# Nanobody replacements against archaeal translation initiation factor 1A

The target is translation initiation factor 1A from Archaea: MPKKKYKSHEVIEIKDVRVPIEGEVLGVVERMVGNDKLVVNCTDGKTRLARIRGKFKKKVWIRNGDIVLVAPWDFQDDRADIVWRYNEGEVKWLKSRGYLSGLNV

The starting nanobody, numbered sequentially along its chain: DVQLQESGGGSVQAGGSLTLSCTASGLDIDLHRMGWYRQAPGKERELIATINYDGYEAYKDSVQGRFIITRDNTGDNTKSTVTLQMNRLKPEDTAVYYCNTYNYYLRVRTWGQGTRVTVSS

Structure prediction before any mutation:
């Protein structure tokens, strides 16, 4: 009997949106600066130089204006790693829940 | 599961040096941050040094210039060795030292069992 990997009637529930936890912050990509680095304006009022790690870099195209989740580095809070990039539906959900209130988006 | 083993602790006189080692397995090496924490008697555990996969290192001010963290990825994507070279040790450096990993994608943190460092005046 085949095990269903994909459901033909799957409802994509926006409530599964990855939200920040301690040590993470949302932000908007201001600009790409090369070498897998980008400038992110974060909801806590800080601007960070974030970078994209290998697996994530291969699978996701990040552009200026994208909403991302970042994890700031210990001791170097102006640096971070990119954890997630949100699609349009996820951004709408985040905005409706007030997660993006620190950003002018 | 991530497994961590620290070694290299011991007793030295002030001004001396020690090298701590942490062997780690079960990593997703590209996504794990690694570092050293310490806990002095009666104090909270504090992060003192961190190193990411690309070798970028950072330190708490109290150890900057005296401690050097290095990371040797063995070519196996699941294993790494992290070393903390501790120079010009002070009695204030007396603590149990813990190796730590954090997978920032899975949000999973793992601790070693600790290795004791005693610095006598």
């Amino acid at each position: 009997m085949p095990k269903k990997k994909y459901k033909s009637h799957e409802v994509i529930e926006i409530k599964d949106v990855r939200v920040p936890i301690e040590g993470e912050v949302l932000g908007v990509v201001e600009r790409m600066v090369g070498n897998d680095k980008l400038v992110v304006n974060c909801t806590d009022g800080k601007t960070r130089l974030a970078r994209i790690r290998g697996k994530f870099k291969k699978k996701v195209w990040i552009r200026n204006g994208d909403i991302v989740l970042v994890a700031p580095w210990d001791f170097q809070d102006d640096r971070a790693d990119i954890v997630w990039r949100y699609n349009e539906g996820e951004v709408k959900w985040l905005k409706s829940r007030g997660y993006l209130s620190g950003l002018n988006v | 599961d991530v497994q961590l083993q620290e070694s290299g602790g011991g007793s030295v006189q002030a001004g001396g040096s020690l090298t701590l080692s942490c062997t780690a397995s079960g990593l997703d090496i590209d996504l794990h941050r690694m570092g050293w924490y310490r806990q002095a008697p009666g104090k909270e555990r504090e992060l003192i040094a961190t190193i990411n996969y690309d070798g970028y290192e950072a330190y708490k001010d109290s150890v900057q210039g005296r401690f050097i963290i290095t990371r040797d990825n063995t070519g196996d994507n699941t294993k790494s060795t992290v070393t903390l070279q501790m120079n010009r040790l002070k009695p204030e450096d007396t603590a149990v030292y813990y190796c730590n990993t954090y997978n920032y994608y899975l949000r999973v943190r793992t601790w070693g069992q600790g290795t004791r460092v005693t610095v006598s005046s």

None of these binders has been made or assayed, so all structures and outcomes are predictions.

## Trial 1

What does R107G do in the binder's CDR3?

Prediction: Computed binding goes down sharply. The arginine forms a salt bridge with target E24, hydrogen-bonds to the V19 backbone and rests against R18 and I21. Glycine gives up nearly all of this, which probably outweighs any relief from repulsion by target R18.

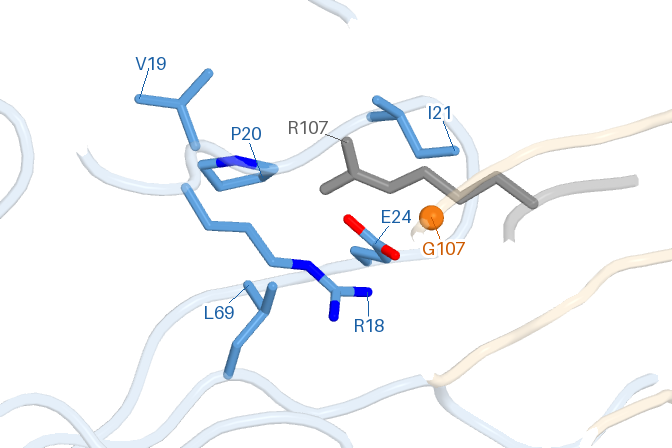
R107G near target R18, V19, I21 and E24, with the old side chain gray, the new orange and target residues blue. Each close-up shows one of several predicted models, with close polar atoms joined by dashes; the text goes by what most predictions agree on, which may be fewer bonds.

## Trial 2

How does N52S fare in CDR2?

Prediction: It underperforms the running best in silico. Asparagine lies against target R51, which the shorter serine hardly reaches, so length may matter. Binder D30 also loses its salt bridge to target R53.

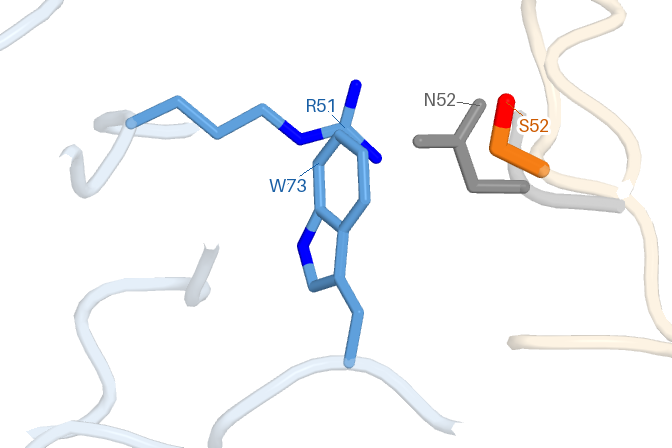
N52S beside target R51 and W73.

## Trial 3

What follows from D30V/L31I/Y56N/Y104G?

Prediction: Computed binding goes far down. The replacements remove side chains that meet target R53, W73 and D81. The variant cannot be placed reliably, so its contacts are unknown, and no single replacement can be blamed.

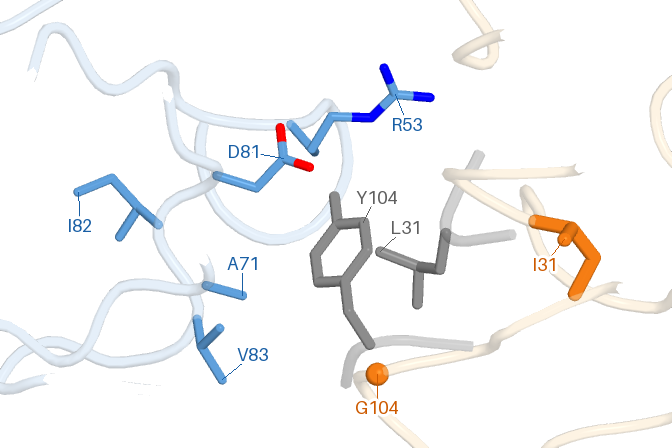
Y104G and L31I laid onto the earlier pose, near target R53, D81 and V83.

## Trial 4

What about Y104I in CDR3?

Prediction: Computed binding goes up, and this becomes the running best. Tyrosine hydrogen-bonds to target R53 and lies against R53 and D81. Isoleucine leaves R53, keeps D81 and reaches V83, while its backbone hydrogen-bonds to target R18. A compact hydrophobic side chain plausibly suits the nonpolar V83.

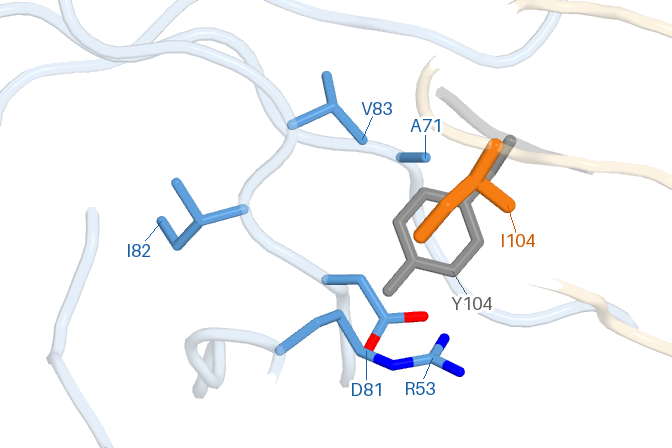
Y104I among target R53, D81 and V83.

## Trial 5

How does L31Y/H32E/R33Y/Y59W compare?

Prediction: It underperforms by a wide margin in silico. Binder Y31 gains contact with target F56, but Y33 keeps only a hydrogen bond to target D81, where arginine has a salt bridge and further contacts. Binder I104 also loses target V83, while positions 32 and 59 remain peripheral. Position 33 is a likely contributor, though this trial does not isolate it.

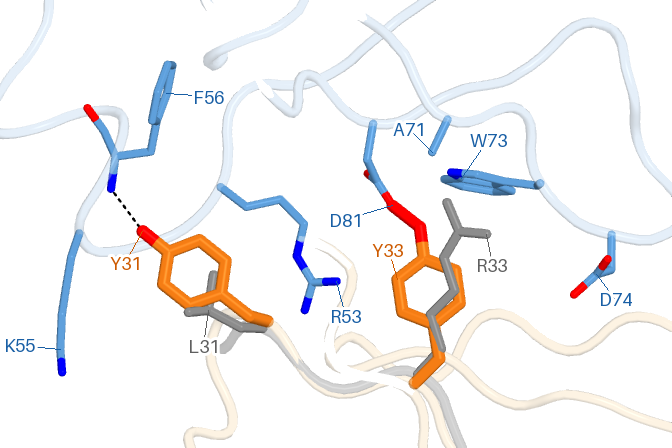
R33Y and L31Y near target F56, W73 and D81.

## Trial 6

What does Y56D do in CDR2?

Prediction: Computed binding holds about level, and the running best stays. Aspartate keeps the tyrosine's contact with target W73 and adds a salt bridge to R51, perhaps offsetting the lost aromatic surface.

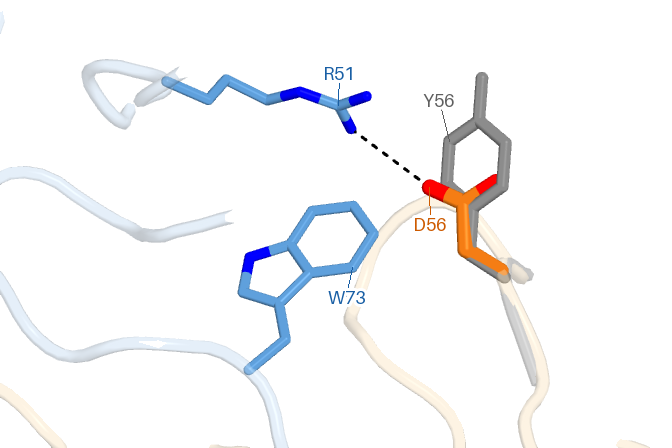
Y56D beside target R51 and W73.

## Trial 7

What happens with R33Y alone in CDR1?

Prediction: Computed binding goes down. Arginine pairs with target D81, hydrogen-bonds to the A71 and P72 backbones and leans on W73. Tyrosine still touches and hydrogen-bonds to D81, but its neutral hydroxyl apparently cannot replace a charged group that donates hydrogen bonds in several directions.

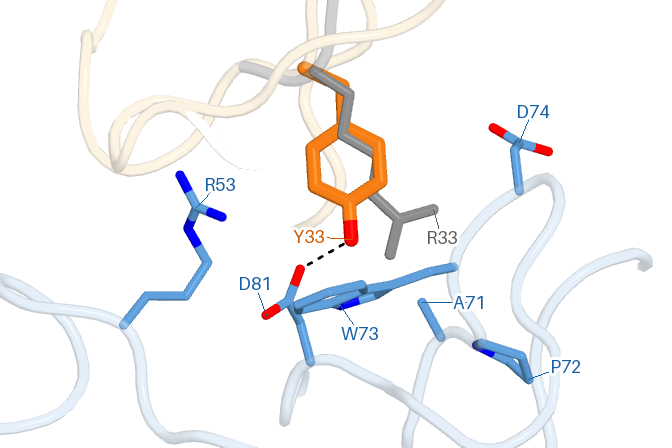
R33Y among target A71, P72, W73 and D81.

## Trial 8

How does D30W/Y53W/A58M/I104W fare?

Prediction: In silico, it underperforms heavily. Larger side chains replace residues facing target R53, F75, D81 and V83. Crowding is possible, but no dependable model of the complex emerges to confirm it.

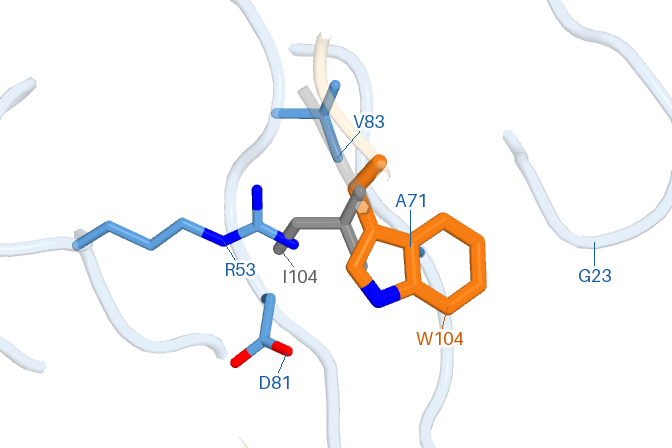
I104W near target R53, D81 and V83.

## Trial 9

What is the effect of H32F in CDR1?

Prediction: Computed binding is essentially unchanged, and the replacement is dropped. Histidine has no stable target partner and phenylalanine only grazes target R53, suggesting a peripheral position.

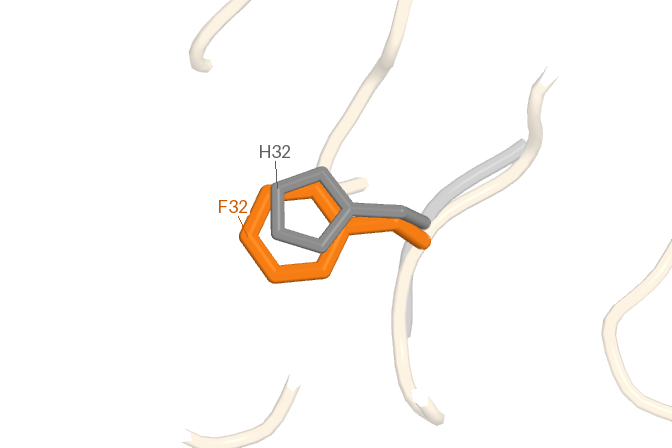
H32F, with no target residue close enough to draw.

## Trial 10

What comes of D30E/L31M/H32T/A58G?

Prediction: It outperforms the running best in silico and takes its place. Binder D30's backbone hydrogen bond to target R53 gives way to a bond from E30 to the target G54 backbone. Binder M31 settles against target R53, which leucine only brushes. Position 32 stays unengaged, and binder G58 largely lets go of target F75.

Elsewhere, binder R33 gains a salt bridge to target D74, binder Y56 reaches target Q76, and binder Y53 eases off target R53. The gain cannot be assigned to any one replacement.

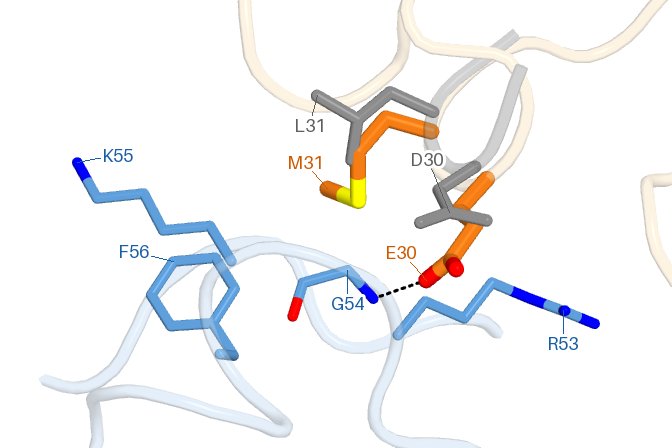
D30E and L31M beside target R53, G54, K55 and F56.

## Trial 11

What does D54A do in CDR2?

Prediction: It roughly ties in silico, so aspartate stays. Alanine loses the salt bridges to target R51 and R53, and binder M31 slips off R53. The contacts do not explain the tie, though exposed salt bridges often contribute little because water competes for the charges.

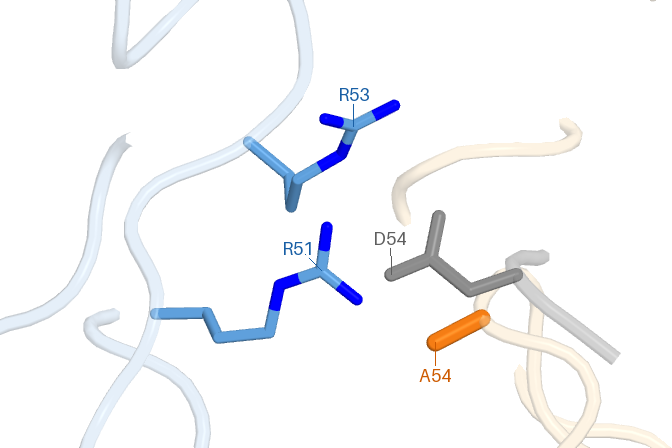
D54A beside target R51 and R53.

## Trial 12

How does Y102F/I104V/Y105W/R107N fare in CDR3?

Prediction: Computed binding goes down steeply. Binder V104 keeps target V83 but loses D81 and R18. Binder W105 lacks the tyrosine's contacts with target K55, F56 and W84. Binder N107 hydrogen-bonds to target E24 and the E22 backbone but forms no salt bridge, while position 102 has little contact either way. The cost may be spread across the loop.

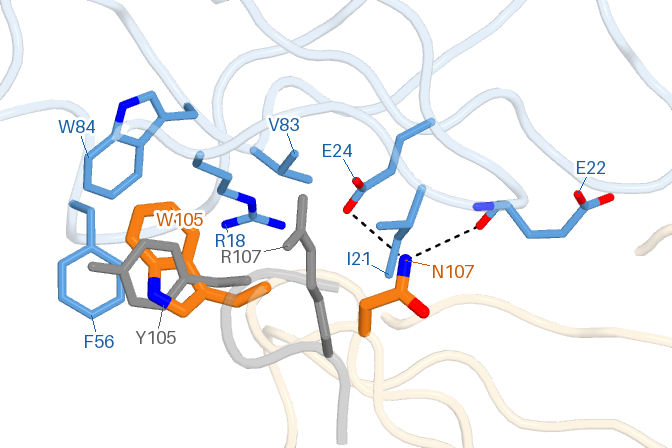
R107N and Y105W near target R18, E24, F56 and W84.

## Trial 13

What about Y53D/Y56E/Y59R/Y105T?

Prediction: Computed binding scarcely moves, and the running best stands. Binder D53 gains salt bridges to target R51 and R53. However, binder E56 loses target Q76, and binder T105 loses target K55, F56 and W84. Position 59 stays marginal. Gains and losses may cancel.

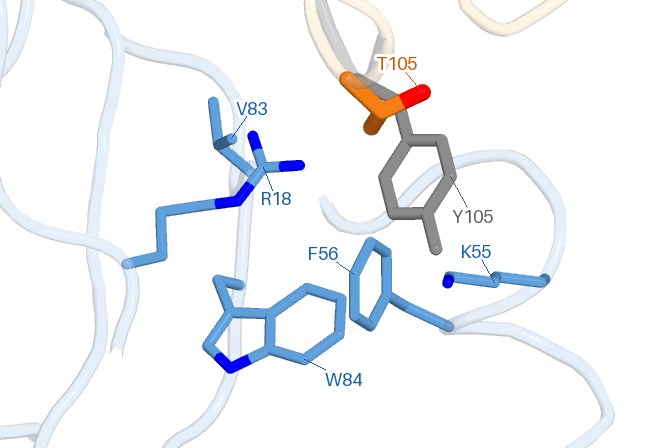
Y105T near target R18, K55, F56 and W84.

## Trial 14

What is the effect of N52L in CDR2?

Prediction: The variant performs about equally in silico and is not kept. Asparagine now only skims target R53 and W73. Leucine sits against W73, but binder R33 loses its salt bridge to target D74, possibly an even trade.

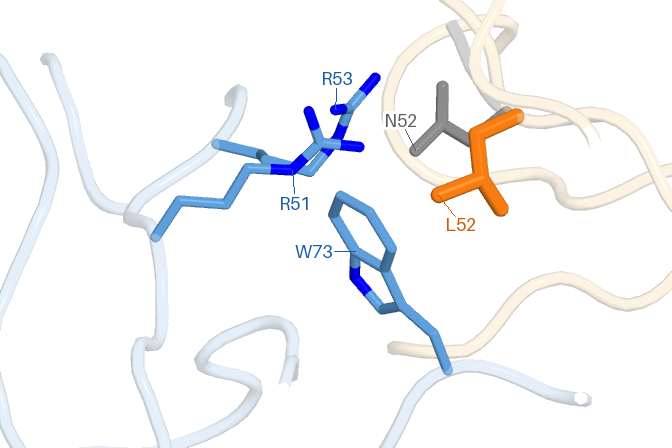
N52L among target R51, R53 and W73.

## Trial 15

How does N103D compare in CDR3?

Prediction: Computed binding stays about the same, and asparagine remains. Neither side chain steadily contacts the target. Contacts with target D74 and Q76 loosen elsewhere without evident cost.

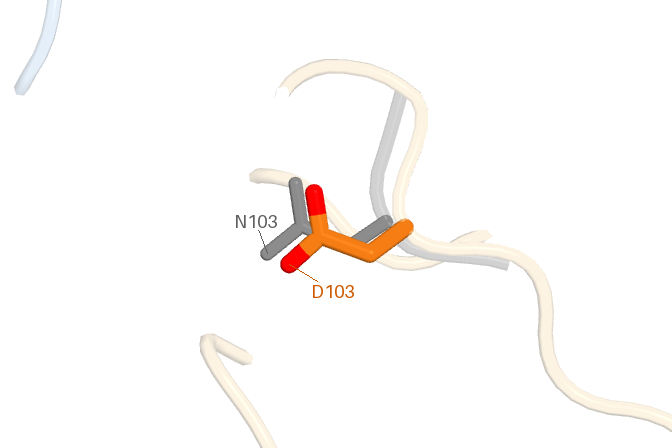
N103D, with no target residue near enough to show.

## Trial 16

What does Y53F do in CDR2?

Prediction: It is about level in silico and is not adopted. Either ring only brushes target R53, so the hydroxyl appears dispensable.

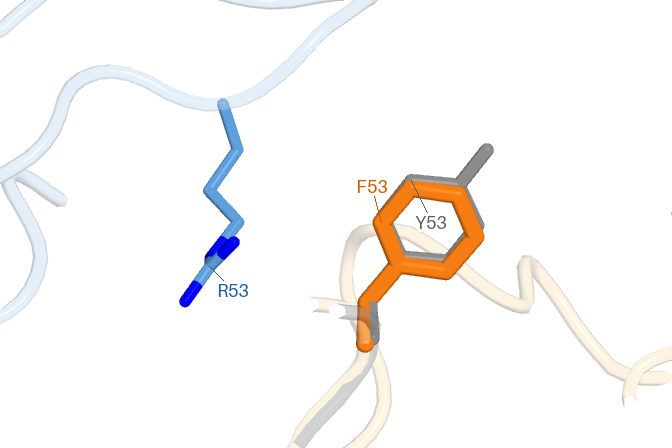
Y53F beside target R53.

## Trial 17

What happens with Y59W alone in CDR2?

Prediction: Computed binding shows little change, leaving the running best in place. Tryptophan, like tyrosine, hardly reaches target F75, so its extra surface seems to go unused.

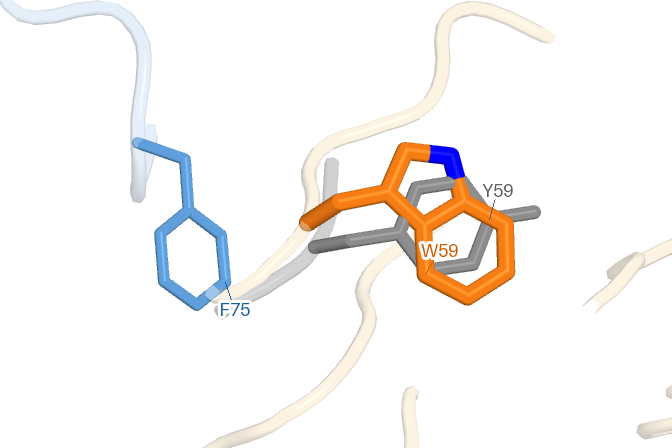
Y59W beside target F75.

## Which design comes out best?

The best design in silico carries D30E/L31M/H32T/A58G/Y104I: DVQLQESGGGSVQAGGSLTLSCTASGLDIEMTRMGWYRQAPGKERELIATINYDGYEGYKDSVQGRFIITRDNTGDNTKSTVTLQMNRLKPEDTAVYYCNTYNIYLRVRTWGQGTRVTVSS

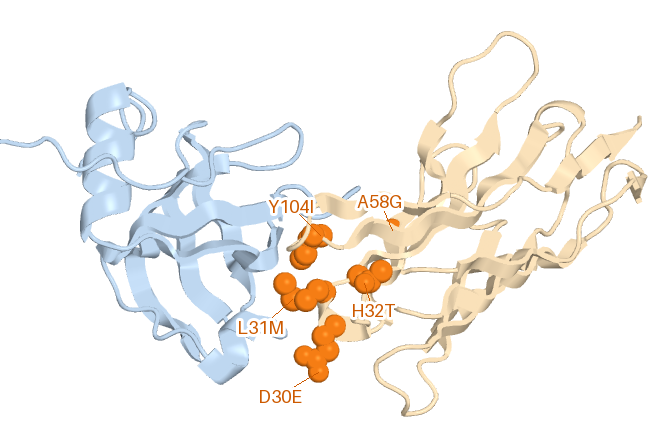
The final complex, with the target pale blue, the binder pale orange and the side chains that differ from the start as orange spheres.

## What does this target want from a binder?

The predictions favor arginine at binder positions 33 and 107, each pairing with target acids (D74 and D81, or E24) while hydrogen-bonding to the target backbone. They prefer isoleucine to tyrosine at 104, against target V83. Binder Y105 covers target K55, F56 and W84, though its contribution is never isolated. Binder L47, T50 and K60 surround target F75 and are never varied.

Binder E30, M31, T32 and G58 are favored as a set. Positions 32, 53, 54, 56, 59 and 103 tolerate the single replacements tried, and extra salt bridges to target R51 or R53 bring no clear predicted gain. The predictions argue against removing either key arginine, shortening position 52 to serine, or introducing several bulky residues at once.